A leucine flanked by acidic residues stands out on a strand of a putative phage protein from Xenorhabdus bovienii. The starting antibody Fv reaches this strand and its neighboring loops with both chains. Structures and binding outcomes here are all computed predictions, with no affinity measurements behind them.

Target sequence: MKSLTLTIQKIIDIAKFAGLHIENQEIDTNAEFIIRKDVDVLQDDGSVYTGLVVFDAEYPEEGAMPIE

Starting Fv: VH: EVQLVESGPALVKPTQTLTLTCSFSGFSLSDSYVAVSWIRQPPGKALEWLALIEIDDDDDYITYSSSLKTRLTISKDTSKSQVVLTMTNMDPVDTATYYCARLAYIYSSGELVPYLWGRGTLVTVSS VL: QPVLTQPPSASGTPGQRVTISCSGSSSIIANNGISWYQQVPGTAPKLLIYGNNKRASGVPDRFSGSKSATSASLAISGLQSEDEADYYCAAYVKTSNPYTVFGGGTKLTVL

Predicted complex (target, then binder):
Amino acid sequence: MKSLTLTIQKIIDIAKFAGLHIENQEIDTNAEFIIRKDVDVLQDDGSVYTGLVVFDAEYPEEGAMPIE
Amino acid sequence: EVQLVESGPALVKPTQTLTLTCSFSGFSLSDSYVAVSWIRQPPGKALEWLALIEIDDDDDYITYSSSLKTRLTISKDTSKSQVVLTMTNMDPVDTATYYCARLAYIYSSGELVPYLWGRGTLVTVSS
Amino acid sequence: QPVLTQPPSASGTPGQRVTISCSGSSSIIANNGISWYQQVPGTAPKLLIYGNNKRASGVPDRFSGSKSATSASLAISGLQSEDEADYYCAAYVKTSNPYTVFGGGTKLTVL
């Protein structure tokens, strides 16, 4: 498996499972984020991170966030 | 260390089909997301982007140069850790050094840029 | 035809500051990050700058990048003889079928 797709609803469910309180928001809970494996990311300081990365499937221009 | 090496014929006759292989070491195409582009450069001239393949689980996302798309095919061979470019109906103007490059994401924008390049392979198209 | 336009040549003497421009439509330049590549004759291109102004690993801080709505610029301060190379700007155009476009290249001569 190279990628895992999460809806915003799943992200909210995970946050609630972790004990966070999530207020009602006017967002599309079907919007998707993708976690990708073994991705190279050029960081702001010139270094290269390689690992798990999450990004917005519809708005990849919002960035690619390392999560390891 | 991740490395890319291009291979293929040094000489091709006009009208023939060119097949180029980009071989990877240091990671597995079957286990990792990877984005690869082919770029060419005629002697003494500018870089020209040819194609992109993004290799994912069930889907590969492929884009070709609009001016060349009817002549180009990009594919993968995951068992050999290779990306393959095929270009039909070669002409002397297609004489160039051909590069493959692995792309990286930019942290702040999620854009992809070529960052690890192979050394290139010169293909001459002549009778 | 290239969407990104560069001057075909530039020159300077050691120690000077040189700038290389990359111009194009606002739809390309304003909406997408600009990268810069150095190509020493006989070698593959090397990434210098990405995201308009971020230096790749191992690139000296005398290389810098900047961008406006229709133009990007690579600046080289303290010019050195080893900076003699071809320089290309590039953009990753974020559409449903994304692609990379390169500028026409600038040959930098160190006098």
């Amino acid at each position: 498996m190279k990628s895992l797709t999460l809806t915003i609803q799943k992200i909210i469910d995970i946050a609630k499972f972790a004990g966070l309180h999530i207020e009602n928001q006017e967002i599309d809970t079907n919007a998707e984020f993708i976690i990708r494996k073994d991705v190279d990311v050029l960081q702001d300081d010139g270094s290269v991170y390689t690992g798990l990365v999450v990004f917005d499937a519809e708005y990849p221009e919002e960035g690619a966030m390392p999560i390891e | 260390e991740v490395q890319l090496v291009e291979s293929g014929p040094a000489l091709v006759k006009p009208t023939q089909t060119l097949t180029l292989t980009c071989s990877f070491s240091g990671f597995s195409l079957s286990d990792s997301y990877v984005a690869v582009s082919w770029i060419r450069q005629p002697p003494g001239k500018a870089l020209e982007w040819l194609a992109l393949i993004e290799i994912d689980d069930d889907d590969d996302y492929i884009t070709y140069s609009s001016s060349l798309k009817t002549r180009l095919t990009i594919s993968k061979d995951t068992s050999k850790s290779q990306v393959v470019l095929t270009m039909t109906n070669m002409d002397p103007v297609d004489t160039a050094t051909y590069y493959c490059a692995r792309l990286a994401y930019i942290y702040s924008s999620g854009e992809l840029v070529p960052y690890l390049w192979g050394r290139g392979t010169l293909v001459t198209v002549s009778s | 035809q290239p969407v990104l336009t560069q001057p075909p040549s530039a020159s300077g003497t050691p120690g000077q500051r040189v700038t290389i421009s990359c111009s194009g439509s606002s739809s390309i330049i304003a909406n997408n990050g600009i990268s810069w590549y150095q190509q020493v004759p006989g070698t593959a291109p090397k990434l210098l700058i990405y995201g308009n102004n971020k230096r790749a690993s191992g690139v000296p801080d005398r290389f810098s990048g900047s961008k406006s709505a229709t133009s990007a610029s690579l600046a080289i301060s303290g010019l050195q003889s080893e900076d003699e190379a071809d320089y290309y700007c590039a953009a990753y155009v974020k559409t449903s079928n994304p692609y990379t476009v390169f500028g026409g290249g600038t040959k930098l001569t160190v006098l």

Residues are numbered sequentially along each chain. Initially, heavy-chain CDR-H3 pairs its backbone with the target strand at Asp40 and Leu42, CDR-H1 and CDR-H2 meet the target's N-terminus and Arg36 to Val39, and the light chain touches target Leu42 to Gly46. Each step is compared with the running best, at first the starting Fv.

The first step, light-chain Y50E, is predicted to be damaging. This framework tyrosine lies against target Leu42 and Gln43 and hydrogen bonds to the backbone of Gln43 and Gly46. Glutamate keeps only the Leu42 contact. A new salt bridge from light-chain Lys54 to target Asp44 apparently cannot compensate.

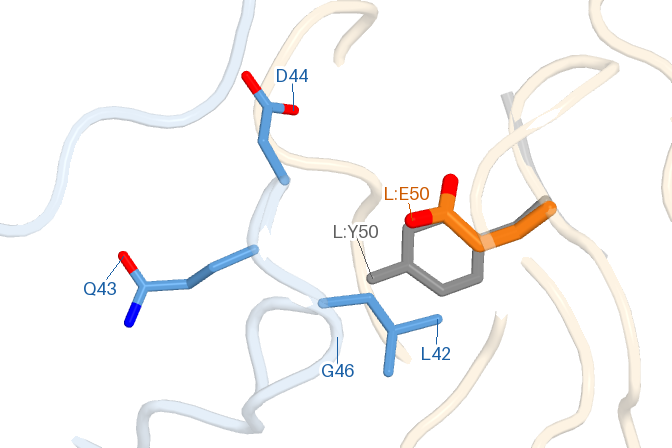
Light-chain Y50E, with the old side chain gray, the new one orange, and target Leu42, Gln43, Asp44 and Gly46 blue. Throughout, dashed lines are the polar contacts of just the one model drawn; the discussion ignores those that don't recur across predictions.

With light-chain K94R in CDR-L3, predicted affinity rises. Lysine only grazes target Glu61, whereas arginine rests against Pro60 and Glu61. Its longer reach and broad, positive guanidinium group plausibly suit this acidic spot, although no salt bridge appears. Heavy-chain Lys76 also ceases to sit near the like-charged target Lys2. The mutation enters the running best.

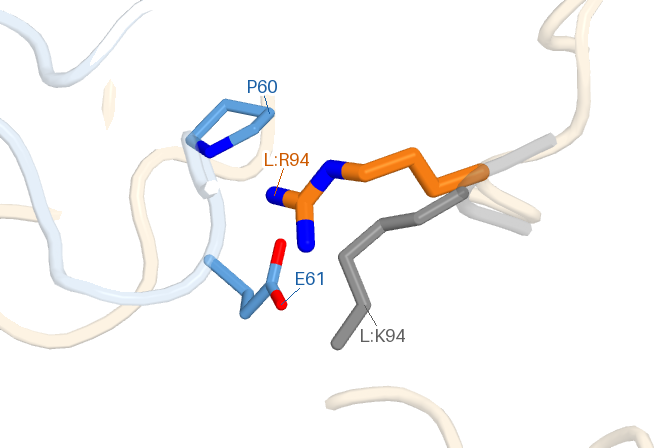
Light-chain K94R beside target Pro60 and Glu61.

Light-chain Y50M scores below the running best. Methionine preserves the hydrophobic contact with target Leu42 but loses the Gln43 contact and the hydrogen bonds to the target backbone. A nonpolar side chain seems to do only part of tyrosine's job.

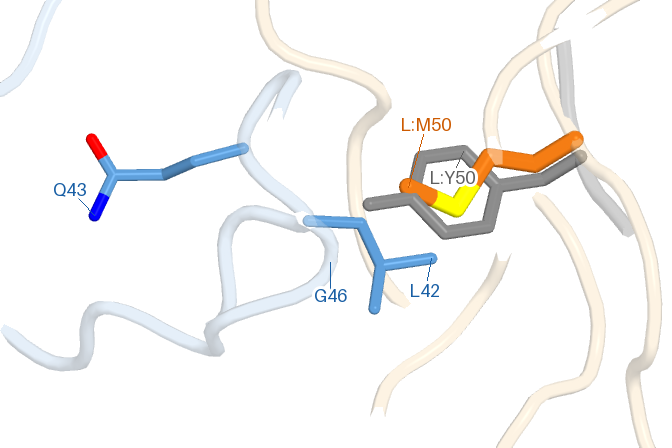
Light-chain Y50M with target Leu42, Gln43 and Gly46.

Heavy-chain Y33H/R102Y is predicted to bind much more weakly. In CDR-H1, histidine retains target Val39 but gives up tyrosine's contact with Arg36 and the backbone bond to Lys37. In CDR-H3, the salt bridge from Arg102 to target Asp40 becomes a neutral hydrogen bond with some packing. Heavy-chain Ser32 also releases target Asp38. Either mutation could be responsible.

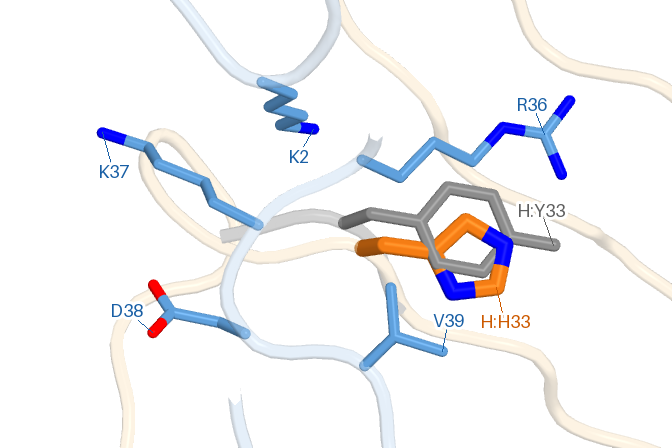
Heavy-chain Y33H near target Arg36, Lys37, Asp38 and Val39.

Light-chain Y50R makes a far poorer predicted binder. Arginine still touches target Leu42 and bonds to the Gln43 backbone, but both its position's bond to Gly46 and that of light-chain Ser57 disappear. Acidic, nonpolar and basic replacements all fall short, suggesting that this position needs tyrosine's rigid ring and precisely placed hydroxyl.

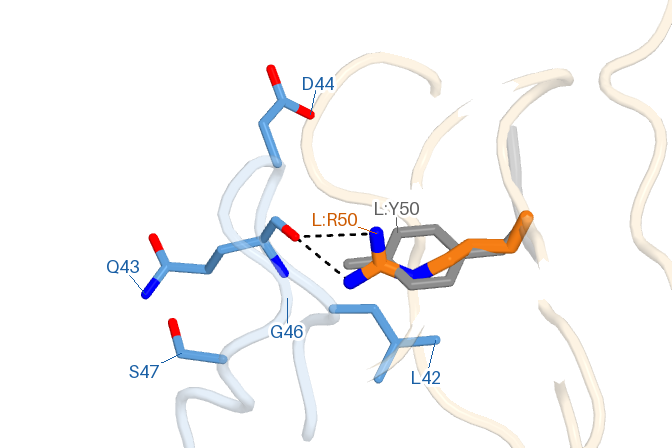
Light-chain Y50R facing target Leu42, Gln43, Asp44 and Gly46.

Light-chain A56F, in CDR-L2, is predicted to be advantageous. Alanine scarcely reaches target Gly46, while phenylalanine settles against Leu42 and Val48. Heavy-chain Val113 now meets Leu42 as well, although light-chain Tyr50 no longer packs against target Gln43. Burying more of this hydrophobic patch is the likely benefit, and Phe56 joins Arg94 in the running best.

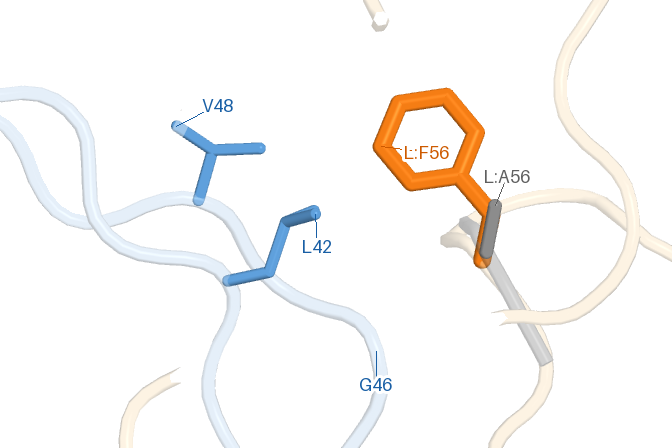
Light-chain A56F with target Leu42, Gly46 and Val48.

Predicted affinity falls with heavy-chain Y105E/Y107F. Both CDR-H3 positions keep their backbone bonds, and Phe107 adds contact with target Val41. Glu105, however, holds only Val39 of the target's Val39, Phe55 and Ala64 patch that tyrosine covers. A carboxylate probably suits that nonpolar surface badly, though this step cannot separate the mutations.

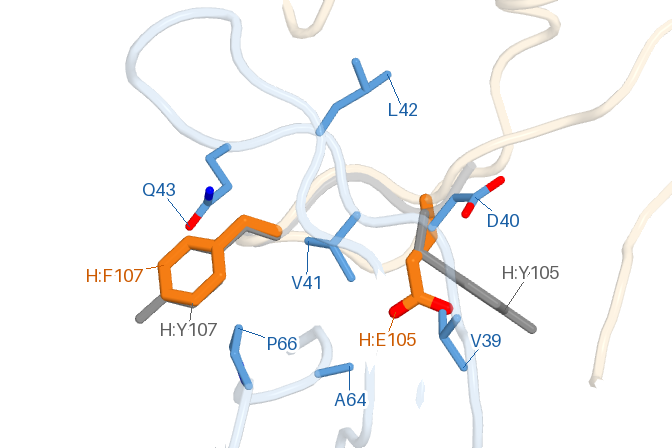
Heavy-chain Y105E/Y107F along target Val39 to Gln43, with Ala64 and Pro66.

Heavy-chain I55Y/L103N scores below the running best. Position 55 in CDR-H2 has no lasting target contact before or after, and position 103 in CDR-H3 only brushes target Asp40. Direct contacts therefore explain little. The loops may shift, since heavy-chain Tyr33 loses its bond to target Lys37 and heavy-chain Asp57 loosens its hold on the target's N-terminus.

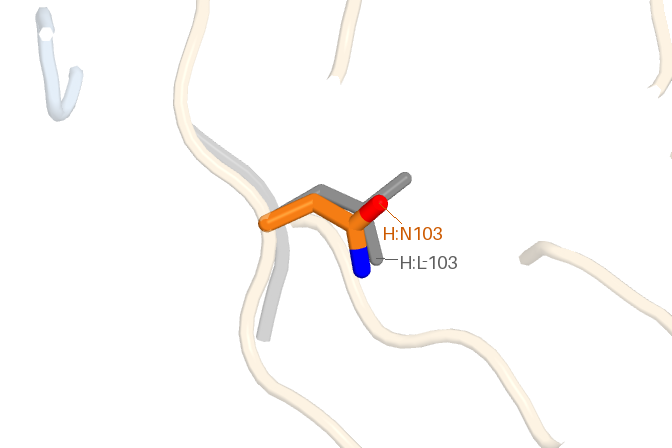
Heavy-chain L103N, with no target residue close enough to be drawn.

Heavy-chain L29N/S109E is predicted to bind more weakly. Neither residue at CDR-H1 position 29 holds the target steadily in this comparison, and CDR-H3 position 109 remains peripheral, though it now brings a negative charge toward target Glu61. Hydrogen bonds from heavy-chain Asp57 to the target Ser3 backbone and from heavy-chain Tyr107 to target Ala64 are lost, so the cost may be indirect.

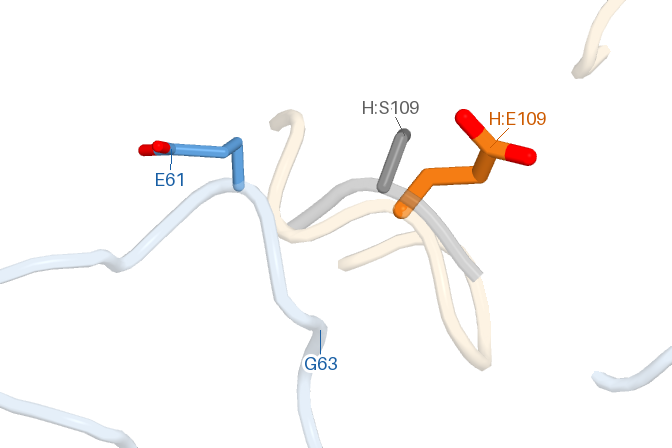
Heavy-chain S109E near target Glu61 and Gly63.

With heavy-chain Y33N/G110Y, predicted affinity falls sharply. Asn33 leaves target Arg36 and Val39 for new hydrogen bonds to the backbone of Lys2, Lys37 and Asp38. Tyr110 in CDR-H3 reaches target Phe55 and Pro60, where glycine makes at most glancing contact. Yet heavy-chain Ser32 again loses target Asp38. The new contacts apparently do not repay a rearranged CDR-H1 or the loss of a flexible glycine.

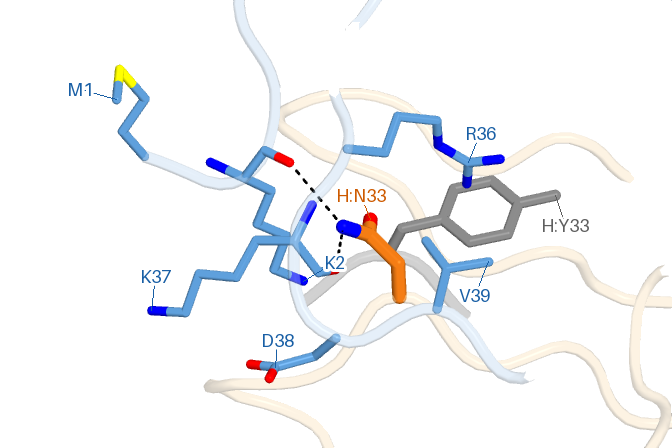
Heavy-chain Y33N among target Lys2, Arg36, Lys37, Asp38 and Val39.

Heavy-chain I55T/Y105S is predicted to be severely damaging. Position 55 still stays off the target. Ser105 preserves the backbone pairing but is too short to cover target Val39, Phe55 and Ala64. That uncovered patch is a plausible cause, but contacts from heavy-chain Tyr33 and Asp57 also lapse, as they do in the earlier step involving Ile55.

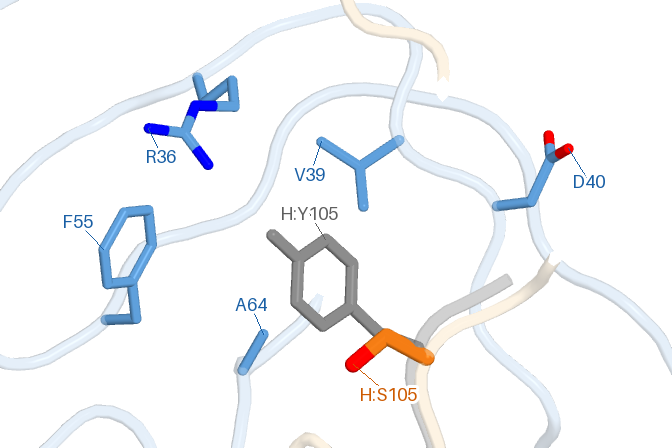
Heavy-chain Y105S with target Val39, Asp40, Phe55 and Ala64.

Heavy-chain D56S/S109L gives a poorer predicted binder. Asp56 in CDR-H2 forms a salt bridge with target Arg36 and a hydrogen bond with Ser3. Serine keeps neither, although heavy-chain Asp58 takes over the Ser3 bond. Leu109 merely skims the target, so the missing charge pair is the more evident suspect.

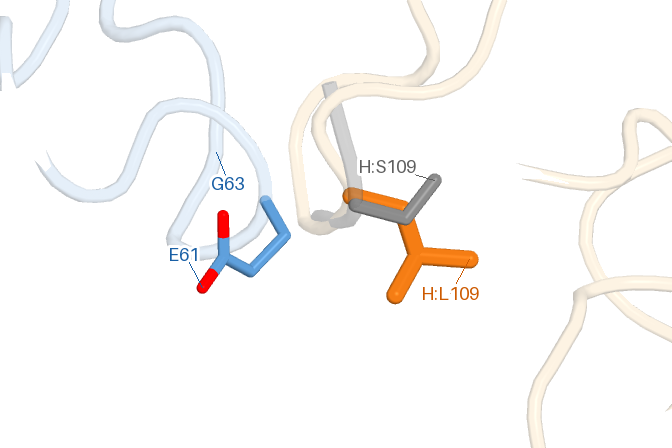
Heavy-chain S109L near target Glu61 and Gly63.

Heavy-chain S32Q scores far below the running best. Glutamine still lies against target Asp38, but serine's hydrogen bond is gone. As a lone mutation, it shows how sensitive this CDR-H1 position is. The short hydroxyl probably meets the carboxylate at a distance that a longer polar side chain cannot match.

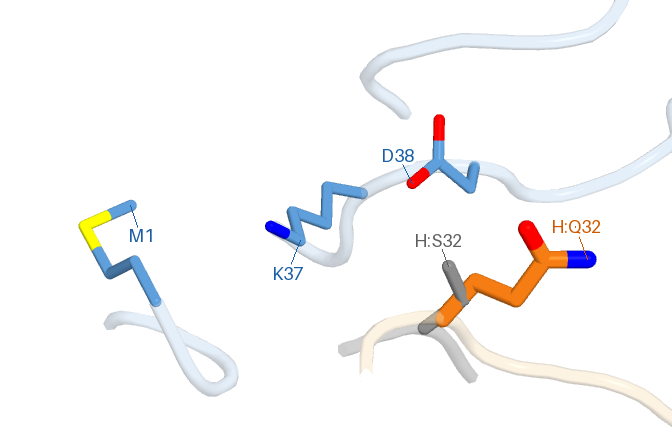
Heavy-chain S32Q beside target Met1, Lys37 and Asp38.

Heavy-chain Y107E/S109T is predicted to bind more tightly. Glu107 keeps the backbone bonds to target Leu42 and Ala64 and the contact with Pro66, and adds packing against Val41 and Gln43. It also approaches target Asp44, a like-charge pairing that would ordinarily be unfavorable. Thr109, like serine, hardly touches the target. Closer packing may outweigh the repulsion, but neither mutation can be credited alone. Both pass into the running best.

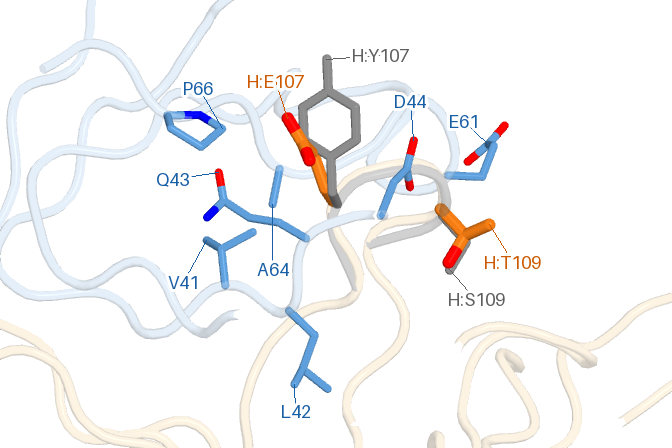
Heavy-chain Y107E/S109T with target Val41, Gln43, Asp44, Glu61 and Pro66.

Heavy-chain Y105H is predicted to be tolerated, scoring about level with the running best, which keeps tyrosine. Histidine loses target Val39 but maintains the backbone pairing and the contacts with Phe55 and Ala64. A smaller aromatic ring seems sufficient here.

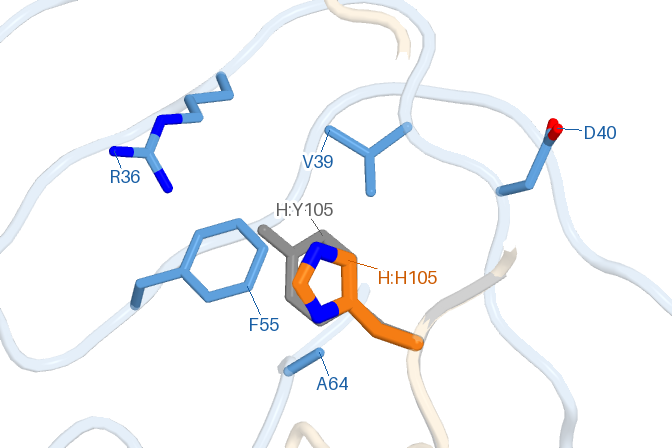
Heavy-chain Y105H with target Val39, Asp40, Phe55 and Ala64.

Heavy-chain S32K/Y105I lowers predicted affinity. Lys32 touches target Asp38 without a hydrogen bond or salt bridge, despite its complementary charge. Ile105 retains the backbone pairing and target Val39 but misses Phe55 and Ala64, and several contacts with the target's N-terminus vanish. Both changes echo earlier losses, and their shares of the cost are unknown.

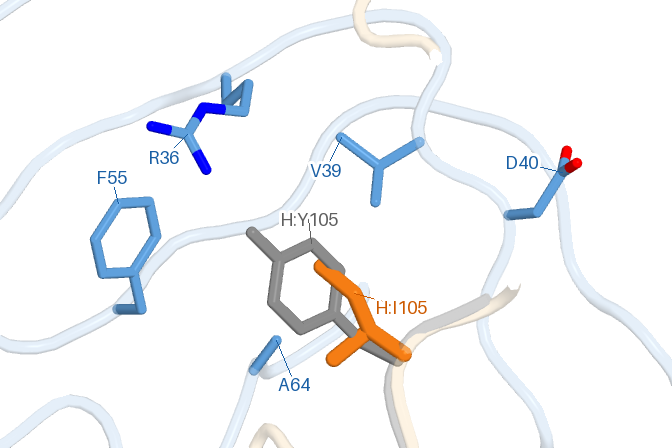
Heavy-chain Y105I with target Val39, Asp40, Phe55 and Ala64.

The best design overall carries light-chain A56F/K94R and heavy-chain Y107E/S109T. It is a far better predicted binder than the starting Fv, and its interface is modelled with confidence.

Final Fv: VH: EVQLVESGPALVKPTQTLTLTCSFSGFSLSDSYVAVSWIRQPPGKALEWLALIEIDDDDDYITYSSSLKTRLTISKDTSKSQVVLTMTNMDPVDTATYYCARLAYIESTGELVPYLWGRGTLVTVSS VL: QPVLTQPPSASGTPGQRVTISCSGSSSIIANNGISWYQQVPGTAPKLLIYGNNKRFSGVPDRFSGSKSATSASLAISGLQSEDEADYYCAAYVRTSNPYTVFGGGTKLTVL

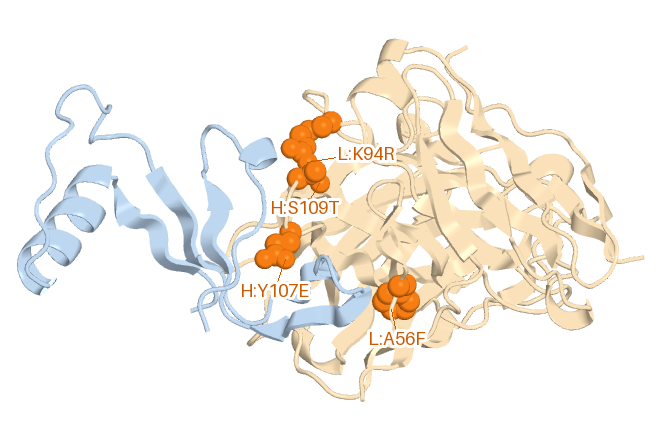
The final complex, with the target pale blue, the Fv pale orange, and side chains that differ from the start as orange spheres.

For this target, the predictions favor a CDR-H3 backbone paired with target Asp40, Leu42 and Ala64, and hydrophobic cover over target Leu42 and Val48, here from light-chain Phe56 and its neighbors. They favor tyrosine at light-chain 50 for bonding to the target backbone, arginine at light-chain 94 beside target Glu61, and serine at heavy-chain 32 for target Asp38. Heavy-chain 105 appears to need a ring, tyrosine or histidine, that reaches target Phe55 and Ala64, while glutamate at heavy-chain 107 is favored in company with Thr109.

On the less direct evidence of paired mutations, they also favor keeping heavy-chain Tyr33 against target Arg36 and Val39, and the salt bridges from heavy-chain Asp56 to target Arg36 and heavy-chain Arg102 to target Asp40. They disfavor long side chains at heavy-chain 32, non-aromatic ones at heavy-chain 105 or light-chain 50, and treating residues away from the target, such as heavy-chain Ile55, as free to change.